The target was a DUF4926 domain-containing protein from Gammaproteobacteria.

Target sequence: MCLGCFKSLREYDVVKVITEVKEQPKIEIGDIGTILLIFNNGEAFEVENILNNGDTKWQSTLTRKQIKWVKASE

Starting antibody Fv, with each chain numbered sequentially: VH: QVQLQESGPGLVKPSETLSLTCSISGVTSSRALRSWIRQSPGKGLEWIGYIFNSEYTNYNPSLKSRLTISVDTSKNQFSLKITSVTAADTAVYYCASSKGGRLKYFAYWGQGTPVTVSS VL: EIVLTQSPATLSVSPGGRASLSCRASQSVRGFLSWYQQKPGQAPRLVIYGASRLATDISPRFSGSRSGTDFNLTISRMQSGDFAVYFCQQHFSSPLTFGQGTKLEIK

All structures and effects on binding here were computed, not measured, and reflect how a structure prediction model judged the interface.

## Round 1

The first replacements were light-chain R30K + G31Y. R30 lay against target S73 and E74, hydrogen-bonding to the S73 backbone, with the like-charged target R10 nearby; G31 only grazed E74.

In this variant, the bond with the target was predicted to be far weaker than in the parent sequence. No reliable pose emerged. Lysine may have lacked arginine's reach, or tyrosine may have crowded the site.

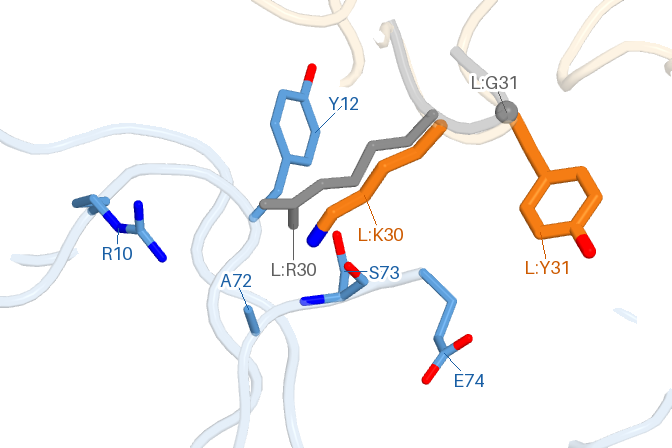
Light-chain R30K + G31Y overlaid on the parent pose near target R10, S73 and E74, with old side chains gray, new ones orange and target residues blue. Throughout, dashed lines are the polar contacts of just the one model drawn; some don't hold up in repeat predictions, and the text doesn't count them.

## Round 2

Next came heavy-chain F52K + light-chain R30Q. F52 rested on target L37, F39 and E46, while R30 held target S73 and E74.

What this variant did to predicted binding was reduce it sharply, leaving no trustworthy pose. Lysine probably suited the greasy L37/F39 patch poorly, although R30Q could also have contributed.

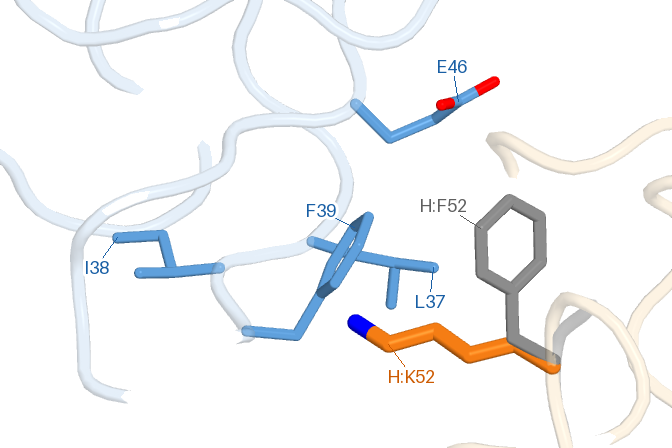
Heavy-chain F52K overlaid on the parent pose beside target L37, F39 and E46.

## Round 3

Light-chain F32L + F92E changed two rings that both lay against target Y12.

This binder was a weaker predicted hit than the parent sequence. L32 still touched Y12, but E92 merely brushed target R10, and hydrogen bonds from light-chain R30 to target S73 and light-chain H91 to Y12 disappeared. Less cover around the tyrosine may have loosened this region.

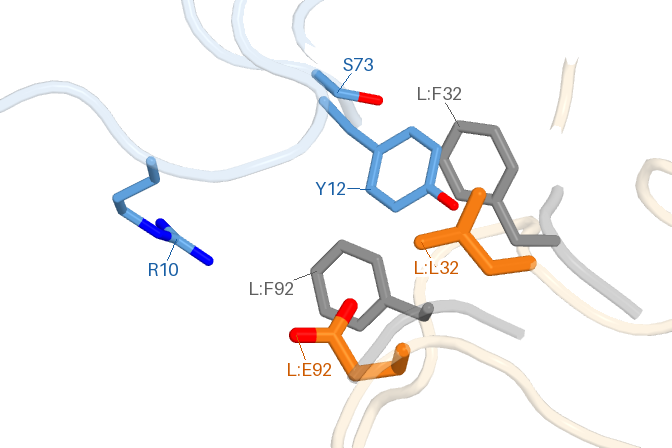
Light-chain F32L + F92E near target R10, Y12 and S73.

## Round 4

In heavy-chain G101S + light-chain R53W, the original glycine hydrogen-bonded through its backbone to target Q59, and the arginine skimmed target N53 and G54.

The modelled bond with the target was weaker than in the parent sequence. S101 touched target L37 and bonded to Q59, and heavy-chain R102 gained contact with target L36 and a salt bridge to target E48. However, W53 found no lasting partner, and heavy-chain R31 lost its backbone bond to Q59. Those losses may have outweighed the gains.

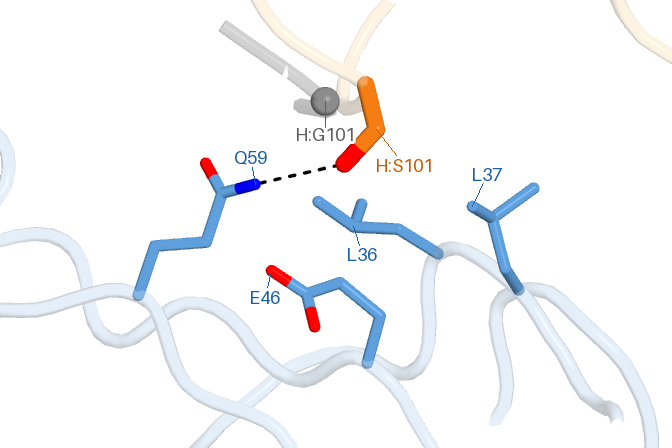
Heavy-chain G101S near target L37, E46 and Q59.

## Round 5

This round paired heavy-chain K104G + light-chain F32R. K104 formed a salt bridge with target E11 and a hydrogen bond to the target L36 backbone; F32 leaned on target Y12.

The effect on predicted binding was a large drop, with no dependable pose. Glycine could supply neither of the lysine's side-chain interactions, a plausible cause, though this round alone could not separate the replacements.

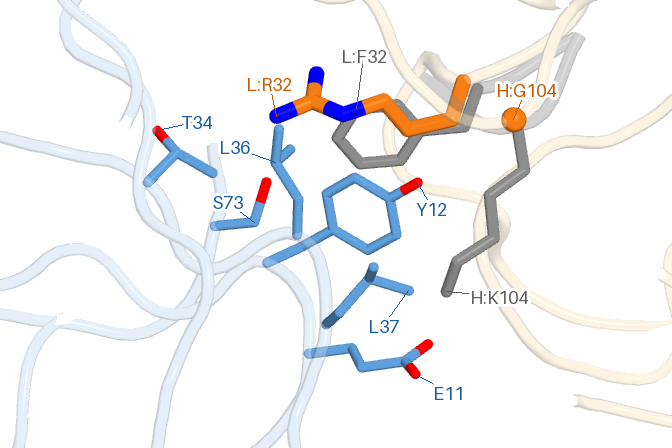
Heavy-chain K104G + light-chain F32R near target E11, Y12 and L36.

## Round 6

Heavy-chain R31Y + light-chain F92L followed. R31 made a salt bridge to target E46 and hydrogen bonds to target Q59 and T61, while F92 touched target Y12.

This binder was a much weaker predicted hit than the parent sequence and could not be placed confidently. Tyrosine lacked the charge to pair with E46, and leucine offered Y12 less surface.

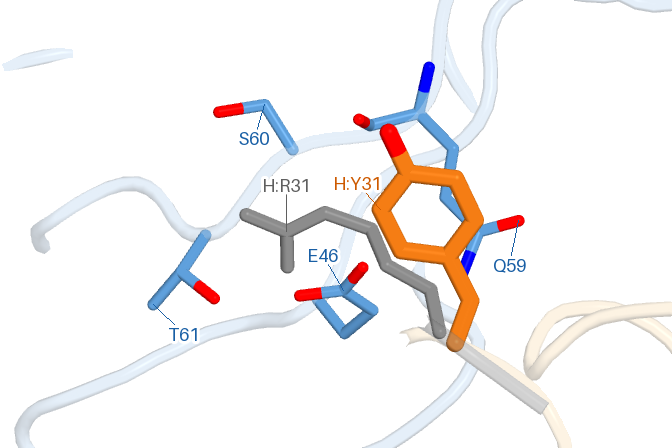
Heavy-chain R31Y overlaid on the parent pose near target E46, Q59 and T61.

## Round 7

Heavy-chain S98T + L103H altered two CDR-H3 residues, neither in steady contact with the target.

The computed bond was weaker than in the parent sequence. T98 stayed out of contact, while H103 reached target Y12. The contacts did not explain the decline.

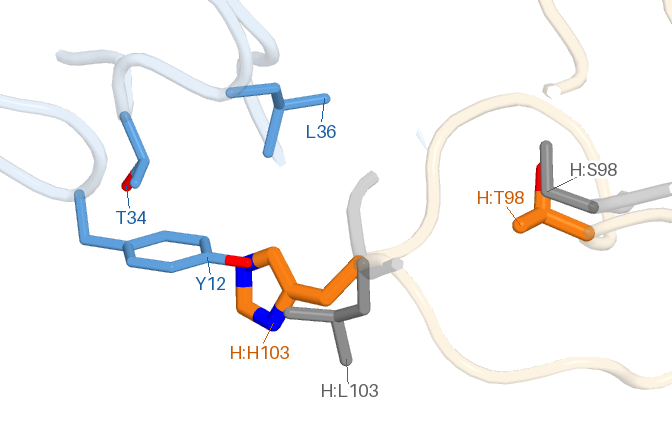
Heavy-chain S98T + L103H near target Y12, T34 and L36.

## Round 8

Heavy-chain R31Y + L103I revisited R31, the partner of target E46, Q59 and T61, alongside L103, which had no regular partner.

This variant cut predicted binding steeply and gave no credible pose. R31Y had now fared badly in two pairings, suggesting that the arginine's polar network mattered.

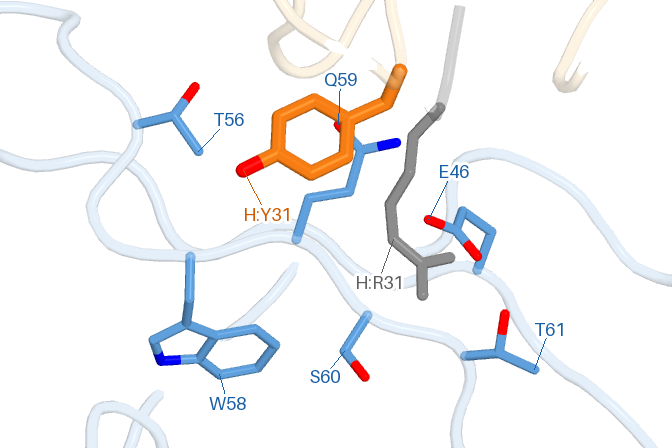
Heavy-chain R31Y near target E46, Q59 and T61.

## Round 9

Heavy-chain G101A + light-chain R30F changed the glycine bonded to target Q59 and the arginine beside target S73 and E74.

This binder was a far weaker predicted hit than the parent sequence, again without a settled pose. All three R30 variants had behaved this way, hinting that arginine suited this polar edge, though each carried a second replacement.

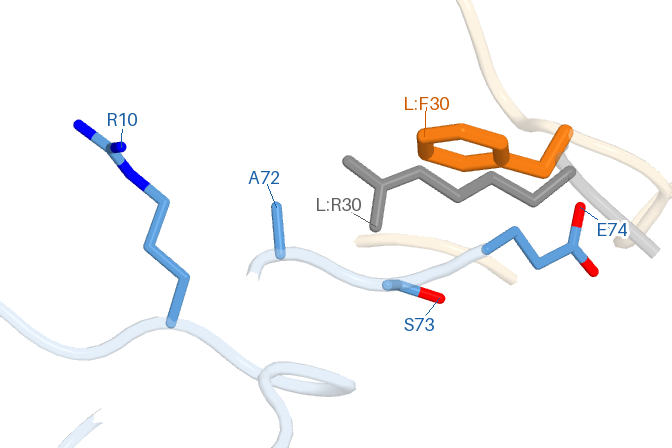
Light-chain R30F near target R10, S73 and E74.

## Round 10

Light-chain F32R + F92W returned to the two phenylalanines flanking target Y12.

The bond with the target was predicted to be stronger than in the parent sequence, and this variant became the new parent. R32 kept the Y12 contact and hydrogen-bonded to target S73, the broader W92 covered both residues, and light-chain H91 gained another hydrogen bond to Y12. Fuller enclosure of the tyrosine probably helped. Since F32R was tolerated here, K104G became the likelier culprit in round 5.

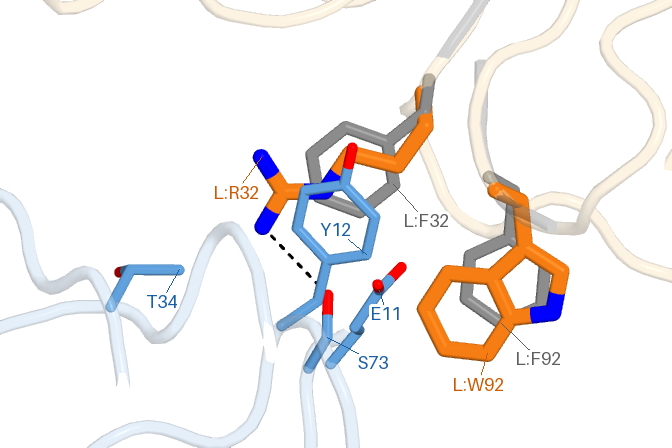
Light-chain F32R + F92W around target Y12 and S73.

## Round 11

Heavy-chain L33I + light-chain H91D came next. L33 hardly reached target L37, while H91 hydrogen-bonded to target Y12 through both backbone and side chain.

What this variant did to predicted binding was improve it, so it became the parent sequence. I33 made no steady contact, and D91 preserved both bonds. Heavy-chain R102 now touched target I50, and heavy-chain K104 added a hydrogen bond to Y12 and contact with L37. The benefit may have come from a better-seated CDR-H3, though neither replacement could be credited alone.

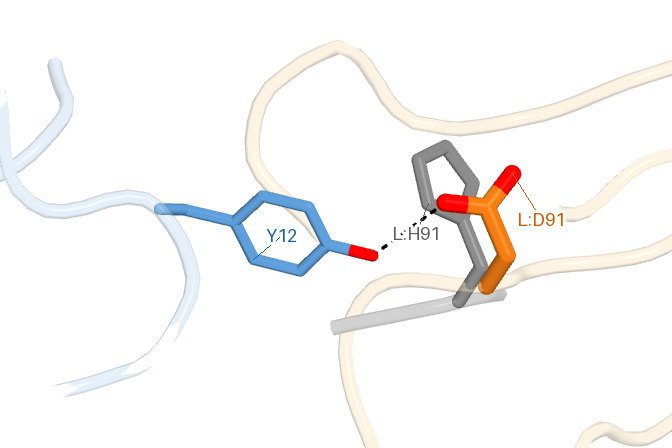
Light-chain H91D beside target Y12.

## Round 12

Heavy-chain G101T + L103I was tried on this new parent, where G101 only skirted target E48, T56 and Q59, and L103 nestled against target L36 and L37.

This binder was a far weaker predicted hit than the parent sequence. T101 touched L37 and bonded to Q59, but I103 lost its contacts, and light-chain R53 let go of target N53, G54 and D55. Two side chains branching close to the backbone may have distorted the loop.

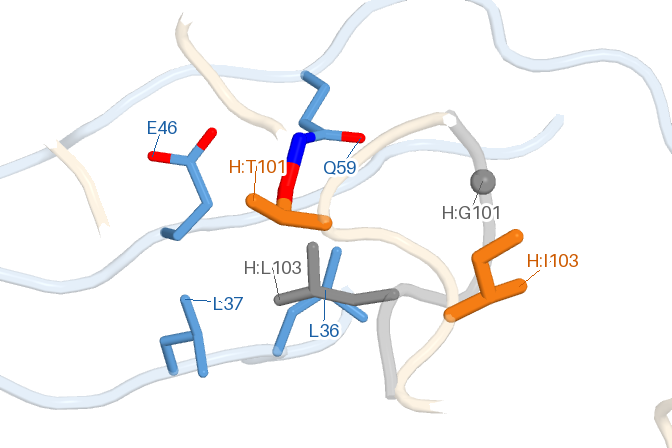
Heavy-chain G101T + L103I near target L36, L37 and Q59, with the parent overlaid on the new pose.

## Round 13

Heavy-chain R102L + light-chain R32N exchanged two arginines. R102 touched target I50 and bonded through its backbone to target E48; R32 lay against and hydrogen-bonded to target Y12.

The modelled bond was much weaker than in the parent sequence. L102 disengaged, N32 touched Y12 without the hydrogen bond, and light-chain R53 again lost its contacts. The shorter side chains probably lacked the necessary reach.

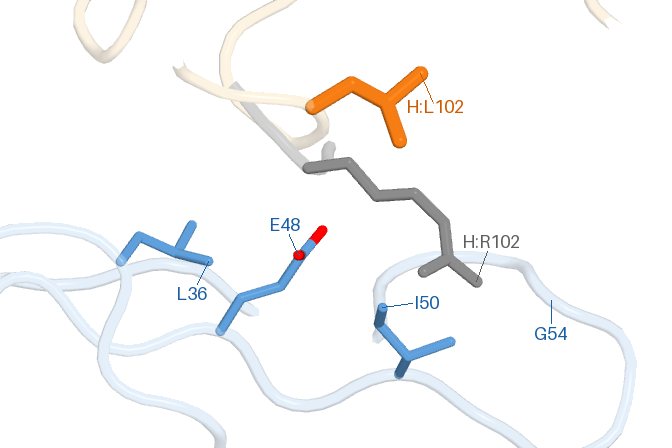
Heavy-chain R102L near target E48, I50 and G54.

## Round 14

Heavy-chain Y50R + F52Y changed two rings resting on target L37, with F52 also meeting target F39 and E46.

Predicted binding fell sharply relative to the parent sequence, and no convincing pose remained. As in round 2, added polarity may have been unwelcome at this hydrophobic patch.

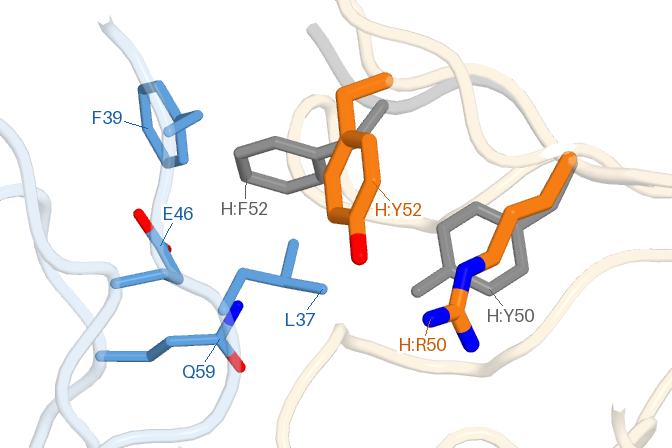
Heavy-chain Y50R + F52Y overlaid on the parent pose near target L37, F39 and E46.

## Round 15

In heavy-chain L103M + light-chain R53K, the original leucine touched target L36 and L37. The arginine hydrogen-bonded to the target N53 backbone, lay against target G54 and formed a salt bridge with target D55.

This binder was a far weaker predicted hit than the parent sequence. Neither new residue held a contact, and heavy-chain K104 and light-chain D91 each lost a hydrogen bond to target Y12. Shape apparently mattered beyond simply conserving hydrophobicity and charge.

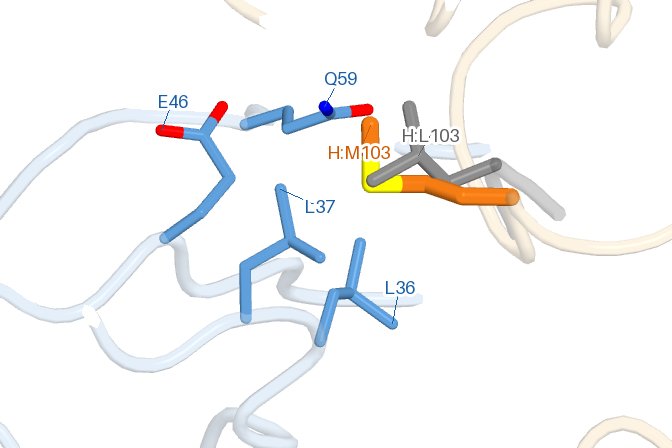
Heavy-chain L103M near target L36 and L37.

## What the predictions favored

The best design came from round 11 and carried heavy-chain L33I with light-chain F32R + H91D + F92W. Its predicted binding was far better than the starting antibody's, with moderate confidence in the modelled interface.

Final sequence: VH: QVQLQESGPGLVKPSETLSLTCSISGVTSSRAIRSWIRQSPGKGLEWIGYIFNSEYTNYNPSLKSRLTISVDTSKNQFSLKITSVTAADTAVYYCASSKGGRLKYFAYWGQGTPVTVSS VL: EIVLTQSPATLSVSPGGRASLSCRASQSVRGRLSWYQQKPGQAPRLVIYGASRLATDISPRFSGSRSGTDFNLTISRMQSGDFAVYFCQQDWSSPLTFGQGTKLEIK

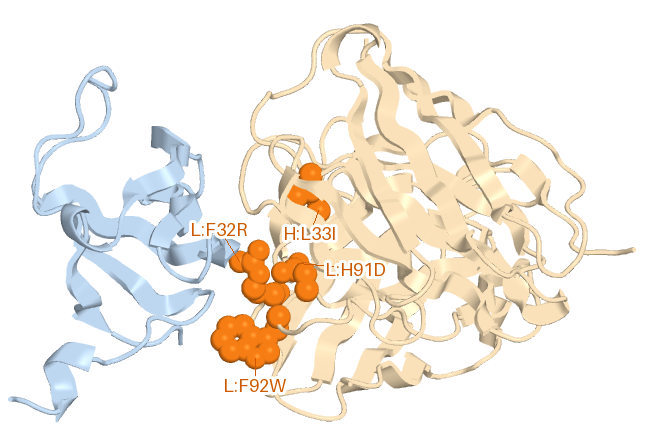
The final complex, with the target pale blue, the binder pale orange and side chains that differ from the start as orange spheres.

Although replacements were only tested in pairs, the predictions favored surrounding target Y12 with a large aromatic at light-chain 92 and hydrogen-bonding partners at light-chain R32 and D91. The target's L36/L37/F39 patch suited the rings of heavy-chain Y50, F52 and Y56 and the leucine at heavy-chain 103.

Around these, the models favored long, positive side chains: heavy-chain R31 at target E46, heavy-chain K104 at target E11, heavy-chain R102 at target E48 and I50, light-chain R53 at target D55, and light-chain R30 near target E74. They argued against shortening or neutralizing these residues, even swapping arginine for lysine, and against adding charge at the hydrophobic patch or a side chain at heavy-chain G101.